# Designing an antibody Fv against a bacterial protein

The target was a putative nucleic-acid-binding protein implicated in transcription termination, from Thermodesulfobacteriota.

Target sequence: MGKGKHVPIRTCIFCGRKMAKYELLRLVLDDEKRPIWDRKKCLPGRGAYVCPRDECLRKLETQKGRRRLAKAFRGRLARENPELFKVLIEAAGGQDKYDQNQDL

Starting Fv, with VH and VL each numbered sequentially: VH: EVQLVQSGAEVKKPGDSLKISCKGSGYSFTKSLIGWVRQKPGKGLEWMGIIYPGDSDTRYSPSSLGQVSISVDKSISTAYLQWSSLKASDTAMYYCAREGPQPQYSSLSDEFDYWGQGTLVTVSS VL: QSVLTQPPSVSAAPGQKVTISCSGSNSNVGFFYVSWYQQLPETAPKLLIYENNKRPSGIPDRFSGSKSGTSATLGITGLQTGDEADYYCGTFDLRRLRTVFGTGTKVTVL

Folding the sequences together gives this model.
């Protein structure tokens, strides 16, 4: 019987909700200090976590949201990645709010 | 060559514990992910969860969360799927499968390129 | 119901073509690469197509994949009795933050 059944908890940088790490998007910095999406959660470095909700994702396009992202990376953020943010917002758009049939 | 070799078939009773294994070889075990996929008799493939052996970061489907445990032992390149108390509804074929690491740039890829042979678990009174 | 929907079965005579659809949504098939898996009777699944339309080494070119909008398609030409299997699509789903598989399609060679 193994031990250690705890689920890592992280905080969304925009809404401040504490959630399981697997419920959040992980952003990391690449070699050029640009935010990239660590979808498989296997890339090295400090992570910034964001809810996959449209409200939180859209903050990536705002100046205030970008300042919060820079703070999450301790001032190491050197470049923007607007194409990534556009993709994430488009992929998250739609009918997610009423997805009552969770296919497990 | 990449191989995933799973432990043998199991016949159990409800309430029994069980730990099945998946040993990887022919690649860098800590630089790829291992997923577990369930197939109940006559049914399709169901994603159960995935682990990154590099840091043991683990994710579960809602139906698996709290029901099974996924773990690794890096020293022997082995992943595990474990139940503390089996139910008859756990009767299924269980596969482990490898997913390649994400490159530093975002990847849209989502594929399991190598699969274990499966472990049949039968839970009956 | 199911996140990725496939027809339950398709059938054709040897030498003919079959196609298998995989219907998803904007949060999965619409943005992420689709993979296809072949499961021969009583065997483990095998990767057949990745990144929508690419074949791993050893997969003959009579297997093809394509994607349009939120739907993906597997094509099998020159159908052979050895192609009798279950076929599954798979992709990432942003809303669920995990891989999802299609409902599966049994191919029967008449």

All structures and binding effects here are model predictions, and experiments might show something different.

## The heavy and light CDR3 loops

In trial 1, due to VH Q102N+Q104Y, the predicted interaction was undermined. In CDR-H3, Q102 had hydrogen-bonded to the target backbone at W37, R39 and K40, while Q104 lay against target D30. The variant could not be placed reliably. The shorter asparagine may have fallen short of those backbone groups, although the bulky tyrosine could also have been responsible.

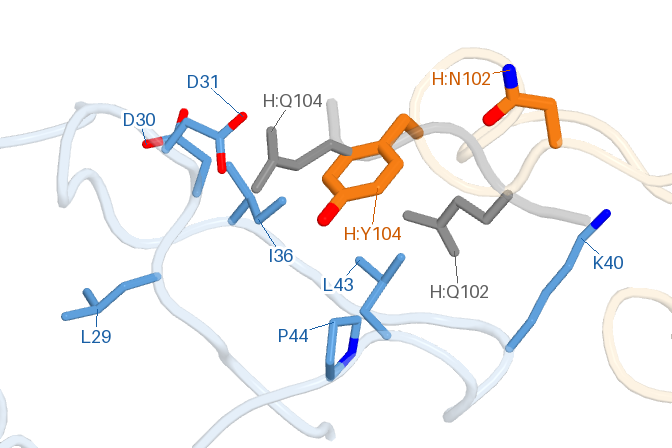
VH Q102N+Q104Y near target D30, K40 and L43, with old side chains gray, new ones orange and target residues blue. Here and below, any dashes link polar atoms that lie close in one sampled model; some don't hold up in repeat predictions, and the text doesn't count them.

In trial 2, the VH S107D+VL R98V substitutions greatly reduced predicted affinity. The backbone of VH S107 had bonded to target R39, and VL R98 to the backbone of target D103. No dependable binding mode emerged. Valine cannot make side-chain hydrogen bonds, and aspartate may have been costly beside target W37, but the two effects could not be separated.

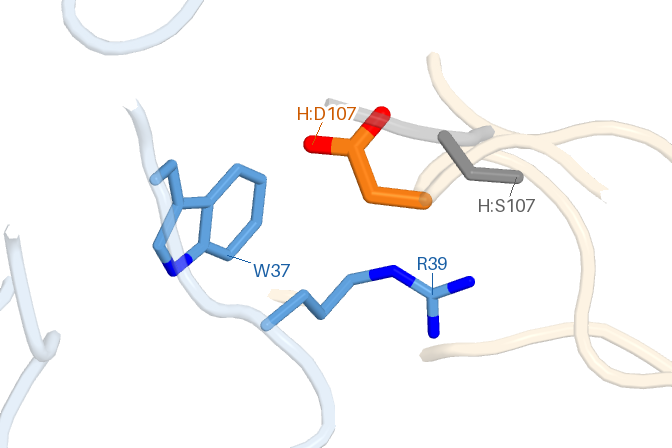
VH S107D near target W37 and R39, with the variant overlaid on the parent's pose.

Applied in trial 3, VL F32Y+R96Q was predicted to be highly detrimental to binding. F32 in CDR-L1 had rested on target W37, and R96 in CDR-L3 had formed a salt bridge with target D99. The variant's position was uncertain. Losing the charge pair or adding a hydroxyl at an aromatic contact could each have hurt.

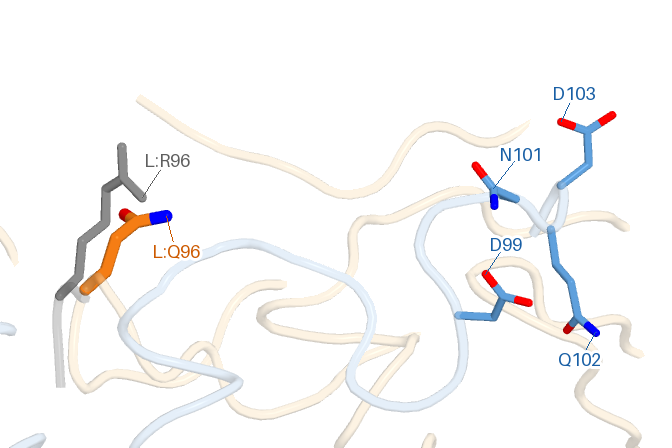
VL R96Q near target D99, N101 and D103.

In trial 4, VL R95E weakened the modelled interaction. R95 had only grazed the target from A92 to D96, and the variant found no convincing pose. Such light contact explains little, though the charge reversal may have introduced repulsion from target D96.

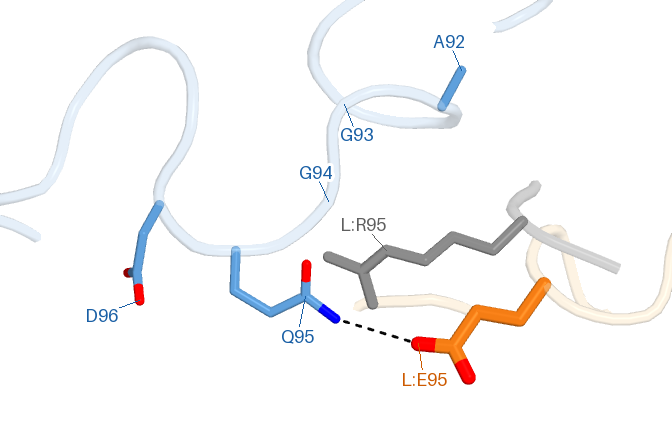
VL R95E beside the target stretch from A92 to D96.

In trial 5, the VH S106W+VL R98M substitutions lowered expected affinity. VH S106 had made no lasting target contact, whereas VL R98 had bonded to the backbone of target D103. The complex became unreliable. Both replacements of VL R98 had now fared poorly, but each came with another mutation, so the arginine's importance remained unproven.

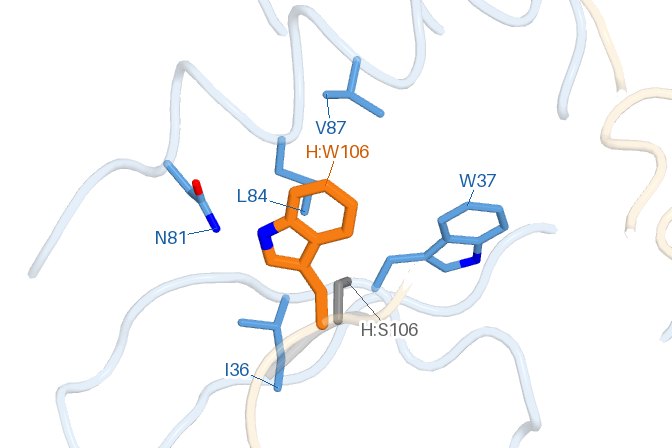
VH S106W near target W37, L84 and V87.

## Around target W37, R39 and K40

Applied in trial 6, VH L33P was predicted to be very harmful to binding. This CDR-H1 leucine had packed against target K40, and the proline variant had no trustworthy pose. Proline lacks leucine's reach and constrains the backbone, so it may have both removed the contact and distorted the loop.

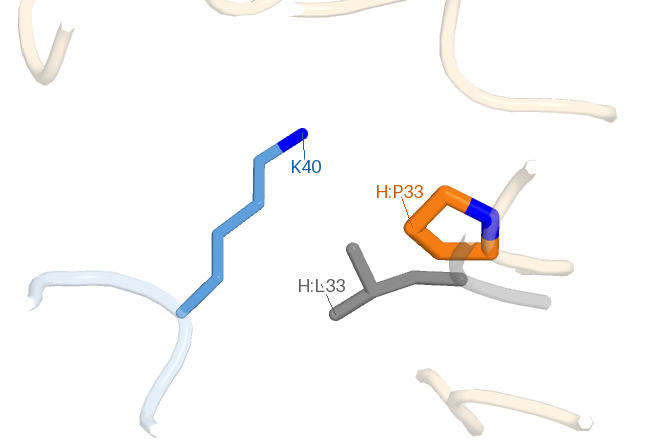
VH L33P beside target K40.

In trial 7, due to VH L108F, the modelled interaction was reinforced. The CDR-H3 leucine had merely brushed target R39, whereas phenylalanine packed against target W37 and V87. Elsewhere, VH E99 gained a salt bridge to target R39, and VL F32 reached target A91. The larger ring probably covered a hydrophobic surface that leucine had left unused. This variant became the parent.

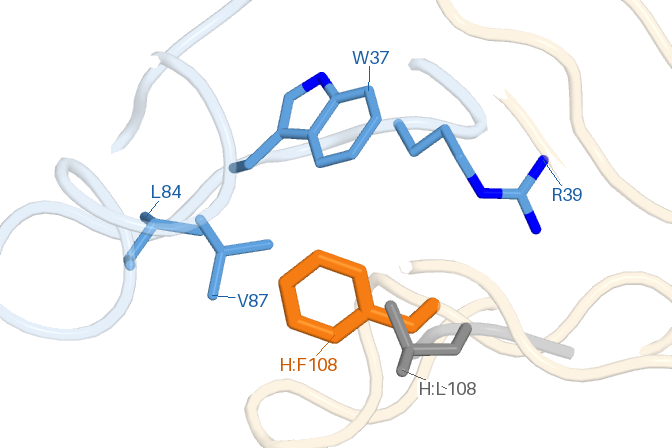
VH L108F among target W37, R39, L84 and V87.

In trial 8, the VH T58D+P101Y substitutions sharply reduced predicted affinity. T58 in CDR-H2 had no stable target contact, and P101 in CDR-H3 only skimmed target K40 and C42. The variant could not be positioned with confidence. These sparse contacts do not explain the loss, though the proline may have helped shape its loop.

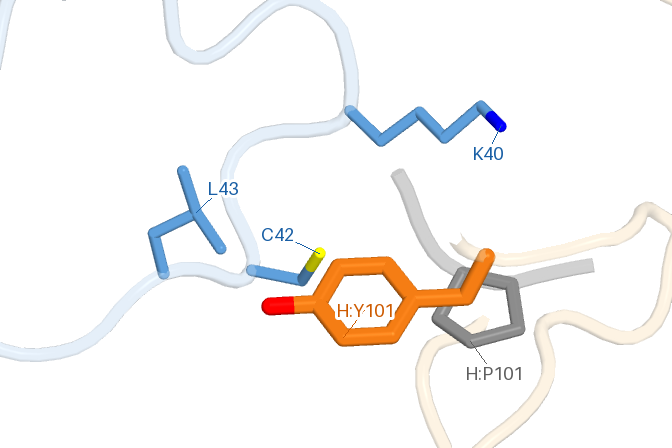
VH P101Y near target K40, C42 and L43.

Applied in trial 9, VH S107A+VL F31H was predicted to be beneficial for binding. VH A107 gave up the serine's hydrogen bond to the backbone of target W37, but still packed on that residue and kept its own backbone bond to target R39. VL H31 preserved the packing on target V87, E90 and A91 and added a hydrogen bond to E90. A polar ring plausibly suited this partly charged surface, although neither mutation was tested alone. Both were carried forward.

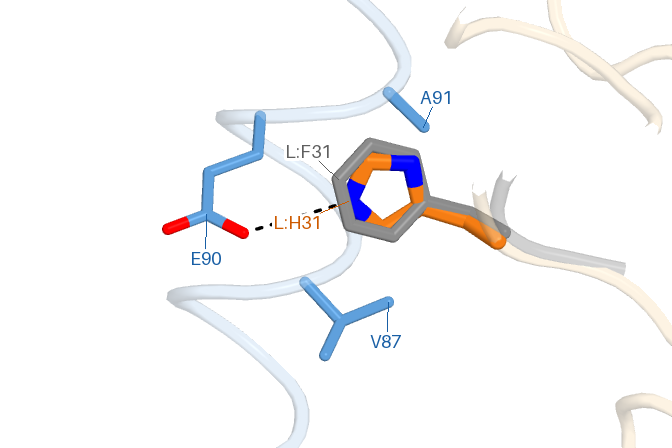
VL F31H against target V87, E90 and A91.

In trial 10, VH D110Y severely undermined the computed interaction. In the parent, this CDR-H3 aspartate had packed against target R39 and formed a salt bridge with it. Tyrosine scarcely reached the arginine, and a new contact between VL L94 and target L88 did not compensate. The position appeared to need negative charge more than bulk.

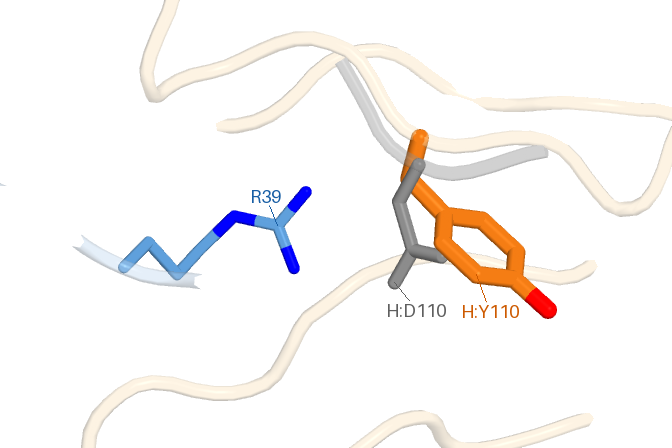
VH D110Y beside target R39.

## The target's helices and neighbouring strands

In trial 11, the VH Y52H+VL S27I substitutions reduced expected affinity. Histidine at VH 52, in CDR-H2, kept the tyrosine's contact with target C42. In CDR-L1, however, S27 had hydrogen-bonded to target D99, while isoleucine only brushed target A91. The lost bond was the more visible cause, though the histidine could have contributed.

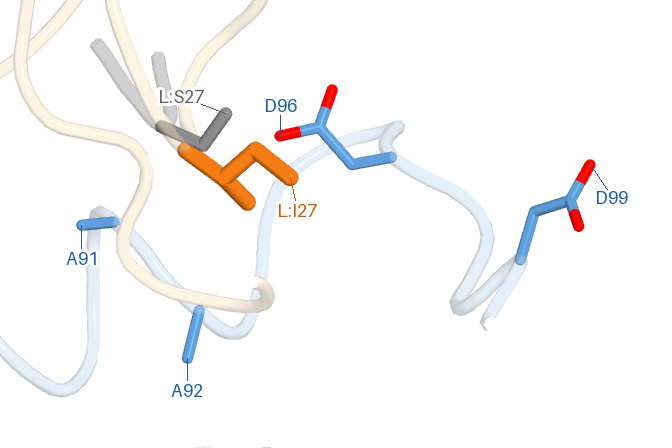
VL S27I near target A91, D96 and D99.

Applied in trial 12, VH F108S+VL L97D was predicted to be strongly detrimental. VH F108 had covered target W37, L84 and V87, while VL L97 lay against target E23 and P52. No credible pose remained. Serine removed a large hydrophobic surface and aspartate brought negative charge toward a glutamate, so either could have driven the loss.

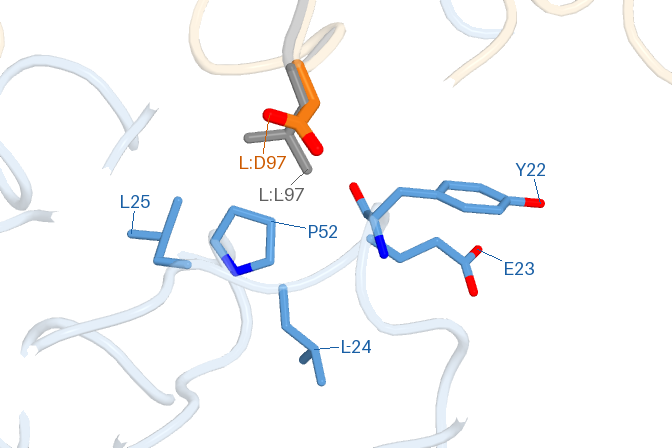
VL L97D near target E23 and P52, with the variant superimposed on the parent's pose.

In trial 13, due to VL N26K+L94F, the predicted interaction was strengthened. Position 26 in CDR-L1 hardly touched the target with either side chain. In CDR-L3, L94 had packed on target W37, A91 and A92, and phenylalanine kept these contacts while extending to target L25, P52, L57 and L88. VL S27 also gained a bond to the backbone of target A91. Better filling of a hydrophobic pocket was the likeliest explanation, but the lysine's share was unknown. This variant became the parent.

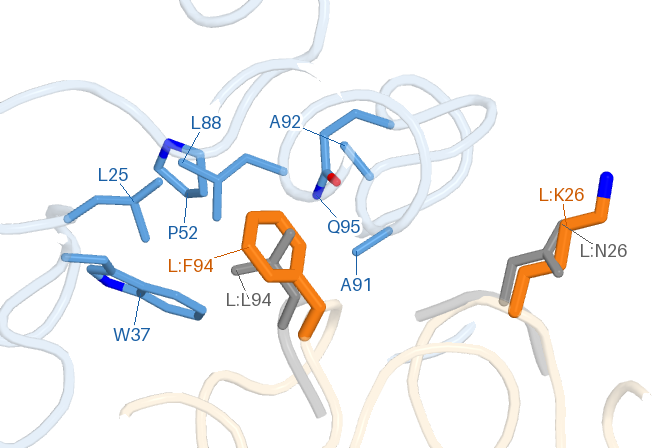
VL N26K+L94F, with target L25, W37, P52, L88, A91 and A92.

## CDR-H3 against the target's D38–L43 loop and its surroundings

In trial 14, the VH A107L substitution lowered predicted affinity. Alanine had packed on target W37 and bonded through its backbone to target R39. Leucine lost both contacts and touched target L84 instead, while neighbouring VH F108 lost its packing on target W37 and L84. A small residue at VH 107 apparently let the loop sit close enough for the ring to engage.

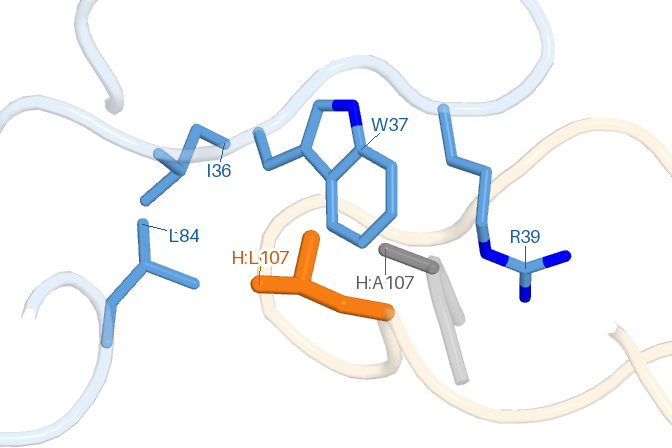
VH A107L among target W37, R39 and L84.

Applied in trial 15, VH Y105L+VL H31N was predicted to be detrimental to binding. In this parent, VH Y105 made the bonds to the target backbone at W37, R39 and K40 that VH Q102 had made at the start. It also bonded to target D38 and packed along D38, K40, C42 and L43. Leucine, which has no hydroxyl, held no steady contact. VL N31 meanwhile traded target E90 and A91 for V87. The tyrosine's loss probably mattered more, though it was not isolated.

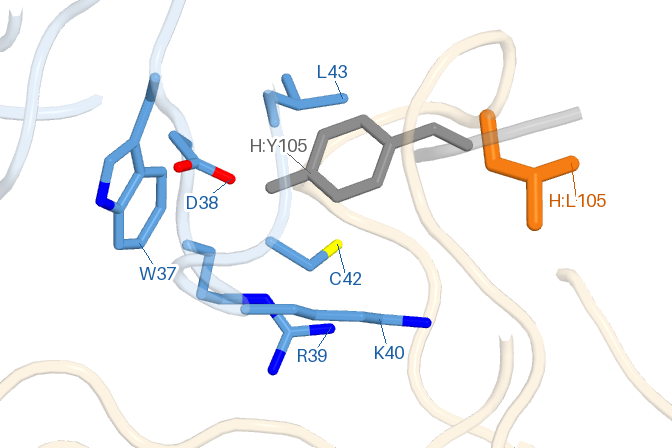
VH Y105L beside target W37, D38, R39, K40, C42 and L43.

## CDR-H2 and CDR-L3

In trial 16, VH R59Q+VL L97M weakened the modelled interaction. VH R59 in CDR-H2 had packed on target Y22 and bonded to the backbone of target R39, despite lying near the like-charged target K41. Glutamine kept neither contact, and VL M97 touched target L25 in place of E23. The pose shifted, with VH D55 replacing VH D57 as the salt-bridge partner of target K21. Any relief of repulsion seemed too small to offset the changes.

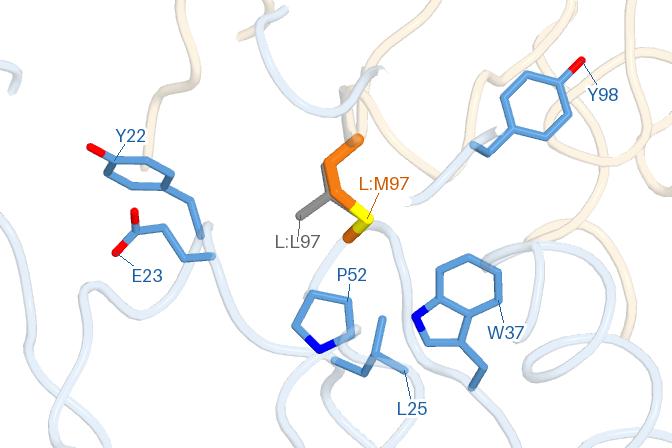
VL L97M near target E23, L25 and P52.

In trial 17, the VL F94K substitution greatly reduced expected affinity. Phenylalanine had filled the pocket lined by target L25, W37, P52, L57, L88, A91 and A92, and the lysine variant had no reliable placement. Burying a charge among these nonpolar residues was probably too costly, consistent with leucine and phenylalanine both having been accommodated.

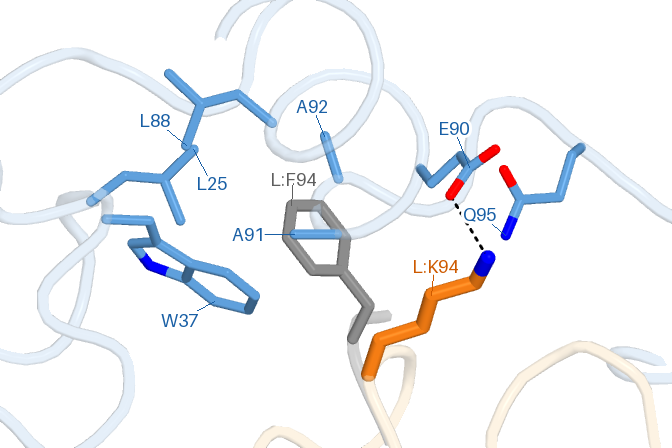
VL F94K near target L25, W37, L88, A91 and A92.

## The interface as a whole

The best design came from trial 13 and carried VH S107A+L108F and VL N26K+F31H+L94F. It was predicted to bind far better than the starting Fv, with a confidently modelled interface.

Final sequence: VH: EVQLVQSGAEVKKPGDSLKISCKGSGYSFTKSLIGWVRQKPGKGLEWMGIIYPGDSDTRYSPSSLGQVSISVDKSISTAYLQWSSLKASDTAMYYCAREGPQPQYSAFSDEFDYWGQGTLVTVSS VL: QSVLTQPPSVSAAPGQKVTISCSGSKSNVGHFYVSWYQQLPETAPKLLIYENNKRPSGIPDRFSGSKSGTSATLGITGLQTGDEADYYCGTFDFRRLRTVFGTGTKVTVL

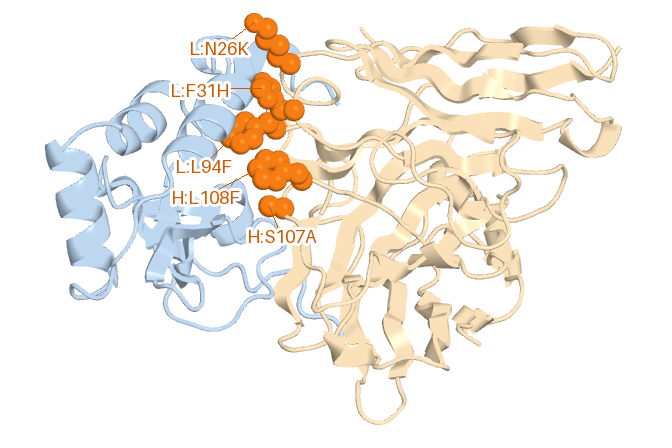
The final complex, with the target pale blue, the binder pale orange and side chains differing from the start as orange spheres.

The predictions favored aromatic coverage of the hydrophobic surface around target W37. Phenylalanine suited VH 108, against target W37, L84 and V87, and VL 94, in the pocket between target L25 and L88. VH 107 did best when small and uncharged, and histidine suited VL 31 beside target E90.

Along the target's D38–L43 loop, the predictions favored polar partners: tyrosine at VH 105, aspartate at VH 110 for target R39 and, less certainly, arginine at VH 59. VH E99 and D57 supplied salt bridges to target K40 and K21, although neither was mutated.

The clearest things to avoid, according to the single mutations, were lysine in the VL 94 pocket, leucine at VH 107, proline at VH 33, tyrosine in place of VH D110 and a charge reversal at VL 95.